Q: The target is a HIT domain-containing protein from Hyphomicrobiales.

Target sequence: MKTEGCAHCAGLNEDRLFEGPDLRVVLVHDTGFDGWCRVIWNDHVSELTDLDQSRRRAVLDAVIAVETALRAELDPWKINIASLGTGAPHLHFHIIPRFEDDPTFPDPVWLEPRRPSTRRLPDGFKERIRRQLAAALGADAA

Starting minibinder sequence: DKGLKYRVEQLDAEEIAVAFRRFKEQGNTKKLEIIIEVLEEFLNDPAYAGNYSLYNQLFKEYKEYKKEKAAASQ

Computed backbone of the complex, before any changes:
Amino acid sequence: MKTEGCAHCAGLNEDRLFEGPDLRVVLVHDTGFDGWCRVIWNDHVSELTDLDQSRRRAVLDAVIAVETALRAELDPWKINIASLGTGAPHLHFHIIPRFEDDPTFPDPVWLEPRRPSTRRLPDGFKERIRRQLAAALGADAA
Amino acid sequence: DKGLKYRVEQLDAEEIAVAFRRFKEQGNTKKLEIIIEVLEEFLNDPAYAGNYSLYNQLFKEYKEYKKEKAAASQ
Repeated sequence: MKTEGCAHCAGLNEDRLFEGPDLRVVLVHDTGFDGWCRVIWNDHVSELTDLDQSRRRAVLDAVIAVETALRAELDPWKINIASLGTGAPHLHFHIIPRFEDDPTFPDPVWLEPRRPSTRRLPDGFKERIRRQLAAALGADAA
Repeated sequence: DKGLKYRVEQLDAEEIAVAFRRFKEQGNTKKLEIIIEVLEEFLNDPAYAGNYSLYNQLFKEYKEYKKEKAAASQ
């Protein structure tokens, strides 16, 4: 189910780390928070409780796989996980590595920056995350 | 950055706010203008279902930023 005018339905110009039949993982750019990912349900569904049990498990397994990969790659102070959607009521999760020197720590990422962003993703980061997510979420890994 | 507009069009409201405030902190007026252009396009699209309150706040922050820039160049 797709909704006209929804960017997550359109899915254009996404830097995808994983593409599955029901969901995808996207790397977010330009925020100053390196490693910020989305898990996006492909169809336009508003709430987790609009999904049946097996689909709810699938999206949460994807969230867990992303957190696991980000922790292995970046060793953050913490991972923030949020499903908000007041700007886009299409079901998605933000998975955001947090560091003590990130722009807003300890505040939520959307508050006023206290400091400039200084992190850069390691060389080969996307290739390694793609491999880890394919192993965790691919047809053989399900 | 010729790809920035297309990338911003794919950001949700929280991500747009974060990107906007990063570029404001950097003093990068050109990137702020790209975000403002995208937000104006969203608000002019009758099919758009978004967070108007947050976007109005960003427009307000942009106006303040531009006032500070104008004052600094005098």

A: All structures and outcomes here are computed predictions, not binding measurements.

Q: What does D12->E/A49->R do for the binder?

A: Predicted binding is weaker, so the starting sequence remains the parent sequence. The changes lengthen an acidic loop residue and add a positive charge to helix 4. Neither sequence is placed reliably on the target, so contacts cannot explain the difference.

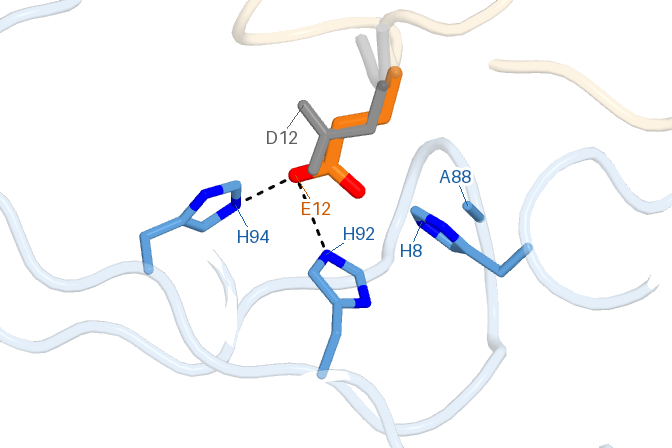
Binder change D12->E, with the old side chain in gray, the new one in orange and target residues H8, A88, H92 and H94 in blue. Here and below, any dashes link polar atoms that lie close in one sampled model; a bond that most other predictions lack is treated as absent in the text.

Q: How about R21->K/G50->S?

A: Predicted affinity is about the same, and the parent sequence stays. Lysine preserves the positive charge in helix 2, while serine adds a small polar side chain to helix 4. Where the binder sits is still uncertain.

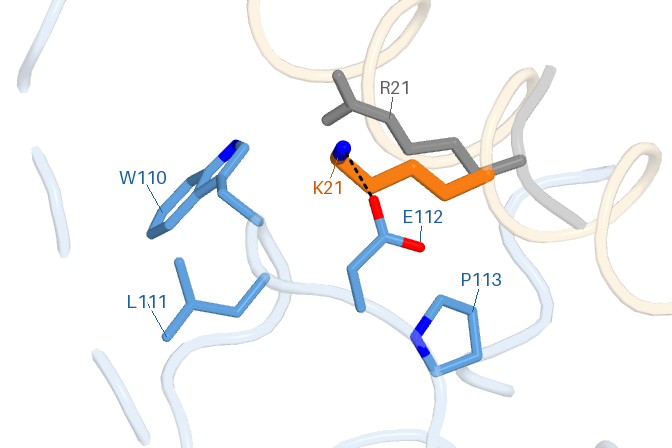
Binder change R21->K, with target residues W110 through P113.

Q: What happens with L11->Q/R22->N/E25->F?

A: This design is predicted to bind better and becomes the parent sequence. The binder now has a well-defined position. Its loop residue Q11 hydrogen-bonds to the backbone of target H29. In helix 2, N22 hydrogen-bonds to the backbone of target D30 and rests against target T31, while F25 lies along target P113 through P116. Amides suit exposed backbone, and an aromatic ring suits a proline-containing surface, but the gain cannot be assigned to any one change.

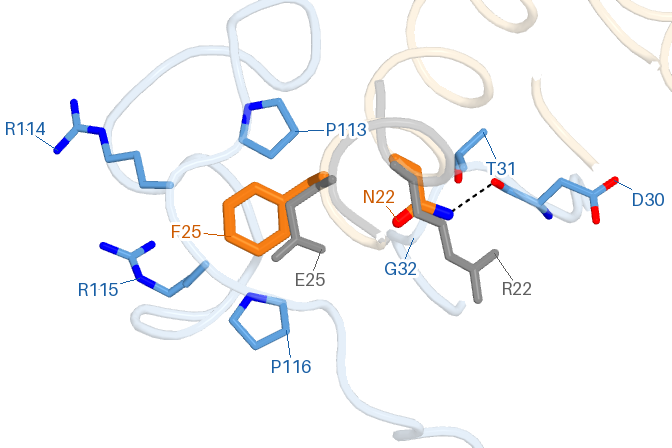
Binder changes R22->N/E25->F, with target D30, T31 and P113 through P116.

Q: And R7->H/K24->S?

A: Predicted affinity falls sharply. In the parent sequence, R7 in helix 1 forms a salt bridge with target D30, and K24 in helix 2 forms one with target E112. The new design has no dependable placement, plausibly because the shorter, largely uncharged histidine and serine cannot replace those pairings.

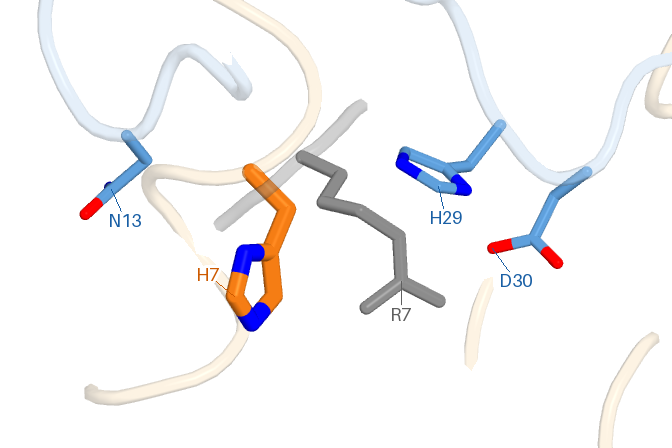
Binder change R7->H, with target N13, H29 and D30.

Q: What does E15->R/R21->E do?

A: It comes out far behind in the prediction. Both changes reverse a charge in helix 2. Binder E15 sits against target V28, W36 and H94 and forms a salt bridge with target R38. Binder R21 pairs with target E112, contacts target P113 and hydrogen-bonds to the backbone of target W110. Each reversal would bring like charges together, which may be why the design finds no clear position.

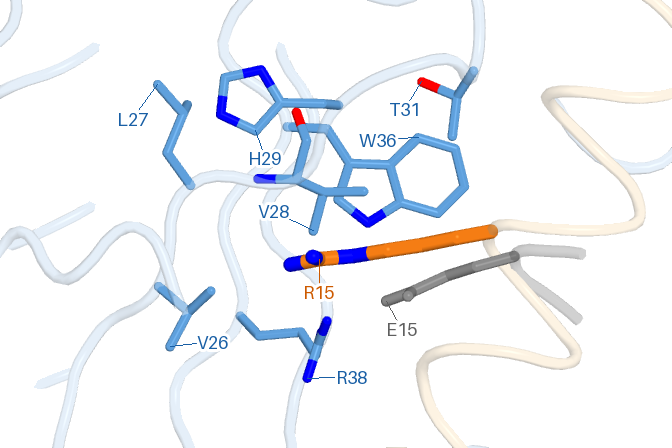
Binder change E15->R, overlaid on the parent sequence's pose, with target V28, W36 and R38.

Q: How does A19->N/N22->F fare?

A: Predicted binding is much weaker. In helix 2 of the parent sequence, A19 lies against target D30 and N22 hydrogen-bonds to that residue's backbone. After the changes, the binder's placement is uncertain. Phenylalanine's side chain cannot make that bond, and asparagine may crowd the space alanine fills.

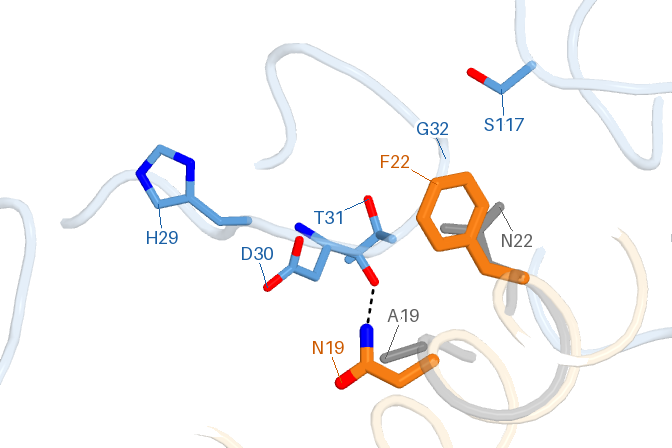
Binder changes A19->N/N22->F, with target H29 through G32 and S117.

Q: What about Q10->W/E14->Q/F25->Q?

A: Predicted affinity decreases. In the parent sequence, Q10 in helix 1 contacts target L12. Binder E14 in helix 2 touches target L84 and W110 and hydrogen-bonds to the backbone of target T86, and binder F25 covers target P113 through P116. The design no longer docks convincingly, and the added bulk, the lost charge or the missing ring could each be responsible.

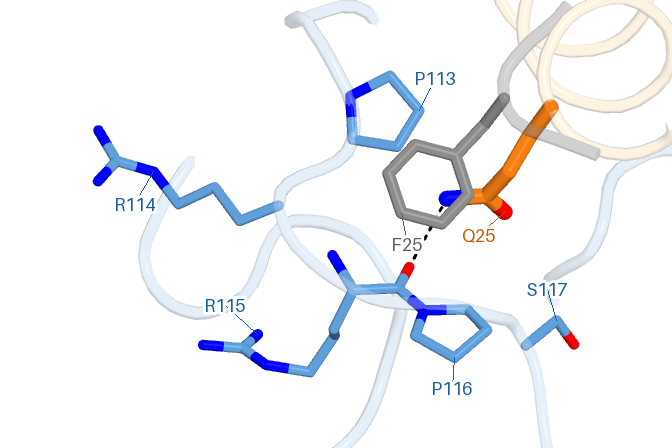
Binder change F25->Q, with target P113 through S117.

Q: And F23->A/F25->L?

A: That design is predicted to bind far worse. It removes two rings from helix 2: F23, which leans on target D30, and F25, which spans target P113 through P116. No reliable arrangement emerges. The replacements are still nonpolar, so size or shape probably matters at one or both positions.

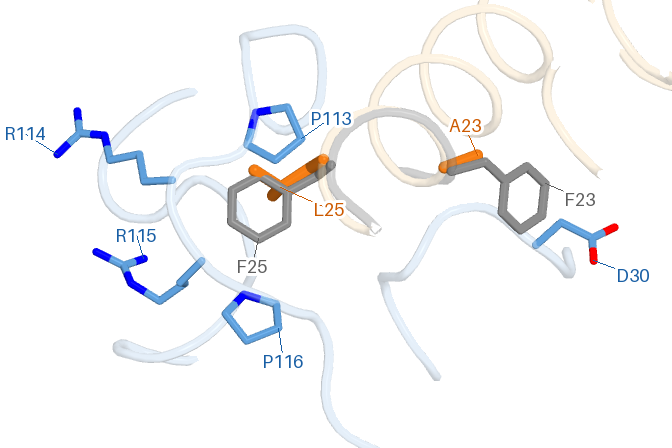
Binder changes F23->A/F25->L, overlaid on the parent sequence's pose, with target D30 and P113 through P116.

Q: What comes of Q10->S/G50->F?

A: Predicted affinity rises, and this becomes the parent sequence. Binder position 10 trades its contact with target L12 for one with target N13. In helix 4, where G50 only grazes target T86, F50 settles against target G87 and P89. Binder D12 also gains contact with target A88. The ring plausibly gives this target loop a surface that glycine cannot, though serine may contribute too.

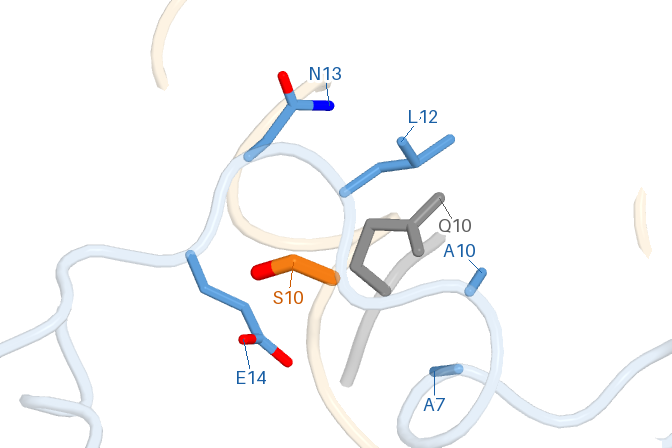
Binder change Q10->S, with target residues including L12 and N13.

Q: How does E14->K/K24->N compare?

A: Predicted affinity decreases steeply. In the current parent sequence, E14 contacts target L84 and G87 and hydrogen-bonds to target T86, H94 and the G85 backbone, whereas binder K24 only brushes target E112. The design loses its defined placement. Lysine's side chain cannot accept hydrogen bonds as glutamate's does, making position 14 the likelier cause, although it is not changed alone.

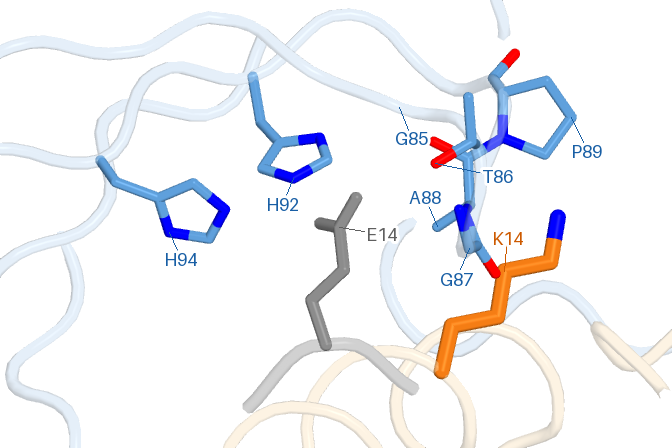
Binder change E14->K, overlaid on the parent sequence's pose, with target G85 through P89, H92 and H94.

Q: What about E9->Y/A13->S?

A: Predicted binding is essentially unchanged, so the parent sequence is kept. Position 9 in helix 1 hardly reaches target A7 with either side chain, and serine at 13 touches target G87 more lightly than alanine does. Binder S10 loses its contact with target N13, and binder D12 loses its hydrogen bond to target H8 and its contact with target A88, suggesting these are dispensable.

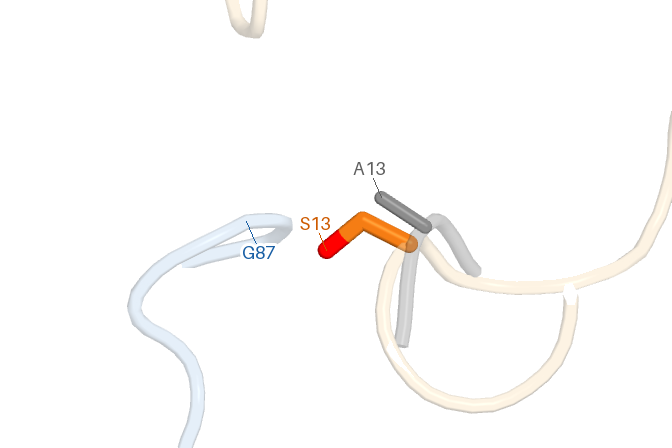
Binder change A13->S, with target G87.

Q: What is the effect of E15->Q/A19->H?

A: The design comes out well behind in the prediction. Glutamine keeps roughly the shape of binder E15 but lacks the charge for its salt bridge with target R38. Histidine adds bulk where binder A19 meets target D30. Either could explain why the binder's position becomes uncertain.

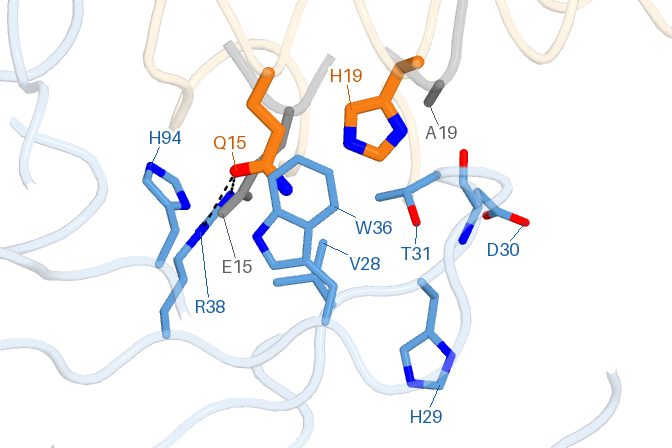
Binder changes E15->Q/A19->H, with target V28, D30, W36, R38 and H94.

Q: And L4->E/A13->H/V18->Y?

A: Predicted binding is far weaker. In the parent sequence, L4 in helix 1 touches target D30, A13 sits against target G87, and V18 in helix 2 nestles among target T31, F33, W36 and W110. The design has no trustworthy placement. An acid may be repelled by target D30, and the two rings may not fit where small side chains do.

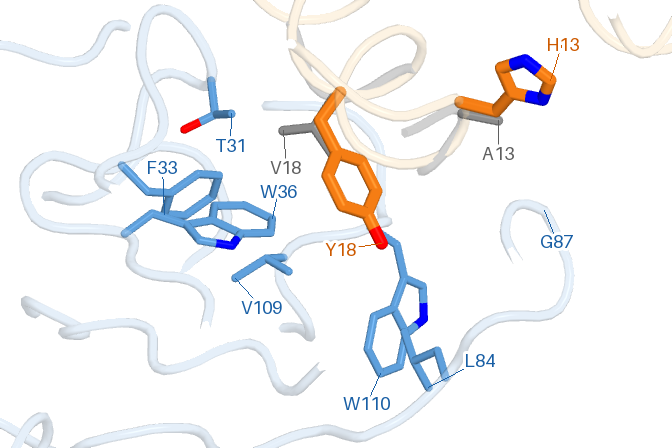
Binder changes A13->H/V18->Y, with target T31, F33, W36, G87 and W110.

Q: What does R7->G/V18->L give?

A: Predicted affinity falls a long way. Glycine removes the side chain with which binder R7 contacts target H29 and pairs with target D30, and it may loosen helix 1. Leucine is nonpolar like valine, but might be too long for the largely aromatic pocket around binder position 18. The binder is no longer placed reliably, and the two effects cannot be separated.

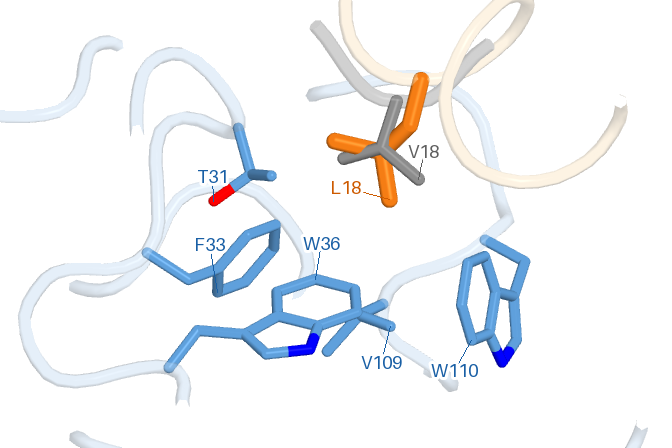
Binder change V18->L, with target T31, F33, W36, V109 and W110.

Q: How about L4->F/E15->R?

A: It is predicted to bind much worse. The binder takes a different position, in which neither new residue keeps a consistent contact. Binder L4's contact with target D30 is gone, as are binder E15's contacts with target V28, W36, R38 and H94. Repulsion from target R38 is a plausible cause, consistent with the earlier design carrying R15.

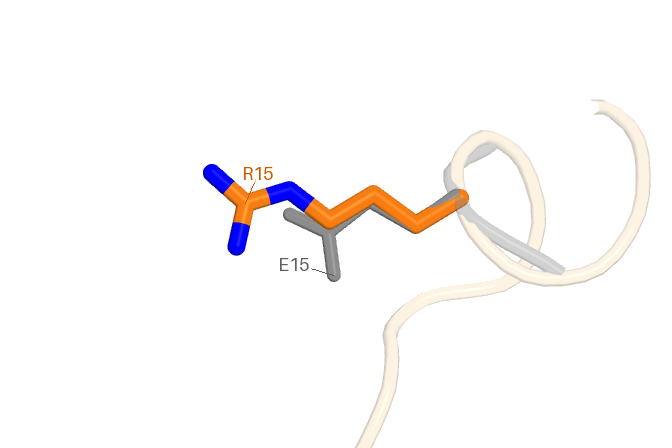
Binder change E15->R, with the earlier binder overlaid on the new pose and no target residue near enough to draw.

Q: What happens with E9->Q/N51->D?

A: Predicted affinity increases greatly, and both changes are kept. Where binder E9 only skims target A7, Q9 rests against target L12 and hydrogen-bonds to target N13. In helix 4, N51's hydrogen bond to the backbone of target G87 is lost, and D51 has only glancing contact with target A7, G87 and A88.

Elsewhere, binder D12 gives up its hydrogen bonds to target H8 and H92 and its contact with target A88, and gains a salt bridge with target R38. New backbone hydrogen bonds link binder S10 to target R38 and binder E14 to target W110. The gain may reflect this wider resettling, and neither change can be credited alone.

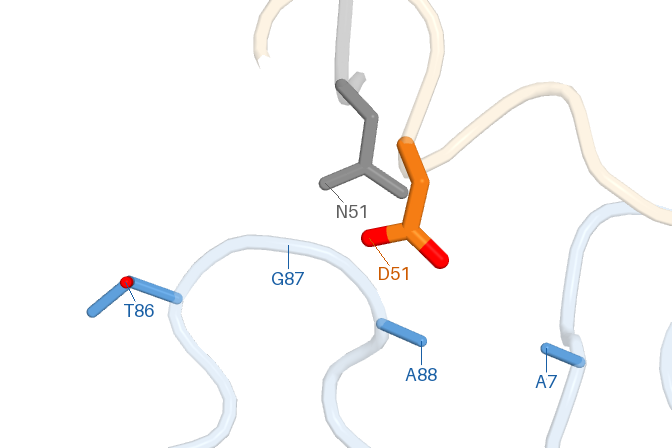
Binder change N51->D, with target A7, T86, G87 and A88.

Q: Which design is best overall?

A: The one just described, which comes out far ahead of the starting sequence in the prediction and has a confidently modelled interface. It carries E9->Q/Q10->S/L11->Q/R22->N/E25->F/G50->F/N51->D.

Final sequence: DKGLKYRVQSQDAEEIAVAFRNFKFQGNTKKLEIIIEVLEEFLNDPAYAFDYSLYNQLFKEYKEYKKEKAAASQ

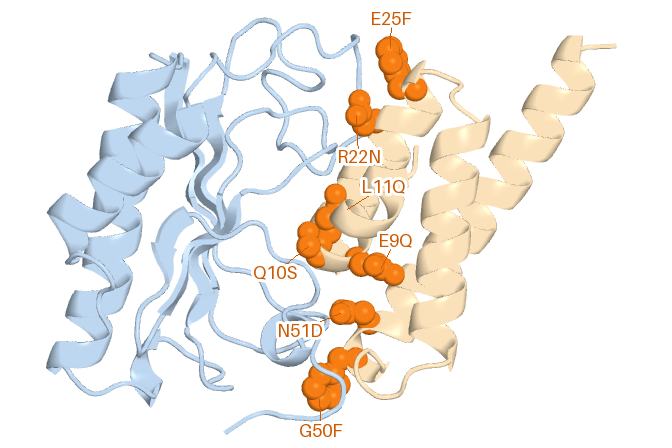
The whole final complex, with the target in pale blue, the binder in pale orange and side chains that differ from the start as orange spheres.

Q: What does this target want from a binder?

A: The predictions favor an interface centered on helix 2, though each position's preference is inferred from changes made in groups. Acids suit binder positions 12, 14 and 15: D12 and E15 pair with target R38, and E14 hydrogen-bonds to target H92 and H94. A compact valine at 18 fits among target F33, W36 and W110, and a phenylalanine at 25 covers target P113 through P116.

Around that core, they favor positive charges, with binder R7 facing target D30 and binder R21 and K24 facing target E112. Amides at binder positions 9, 11 and 22 hydrogen-bond to target N13 and the backbone of target H29 and D30. A ring at binder position 50 reaches both target P89 and the target's N-terminal loop.

The predictions argue against removing or reversing the charges at binder positions 7, 14, 15 and 21, enlarging V18 or A19, putting a ring at 22, or shrinking F23 and F25.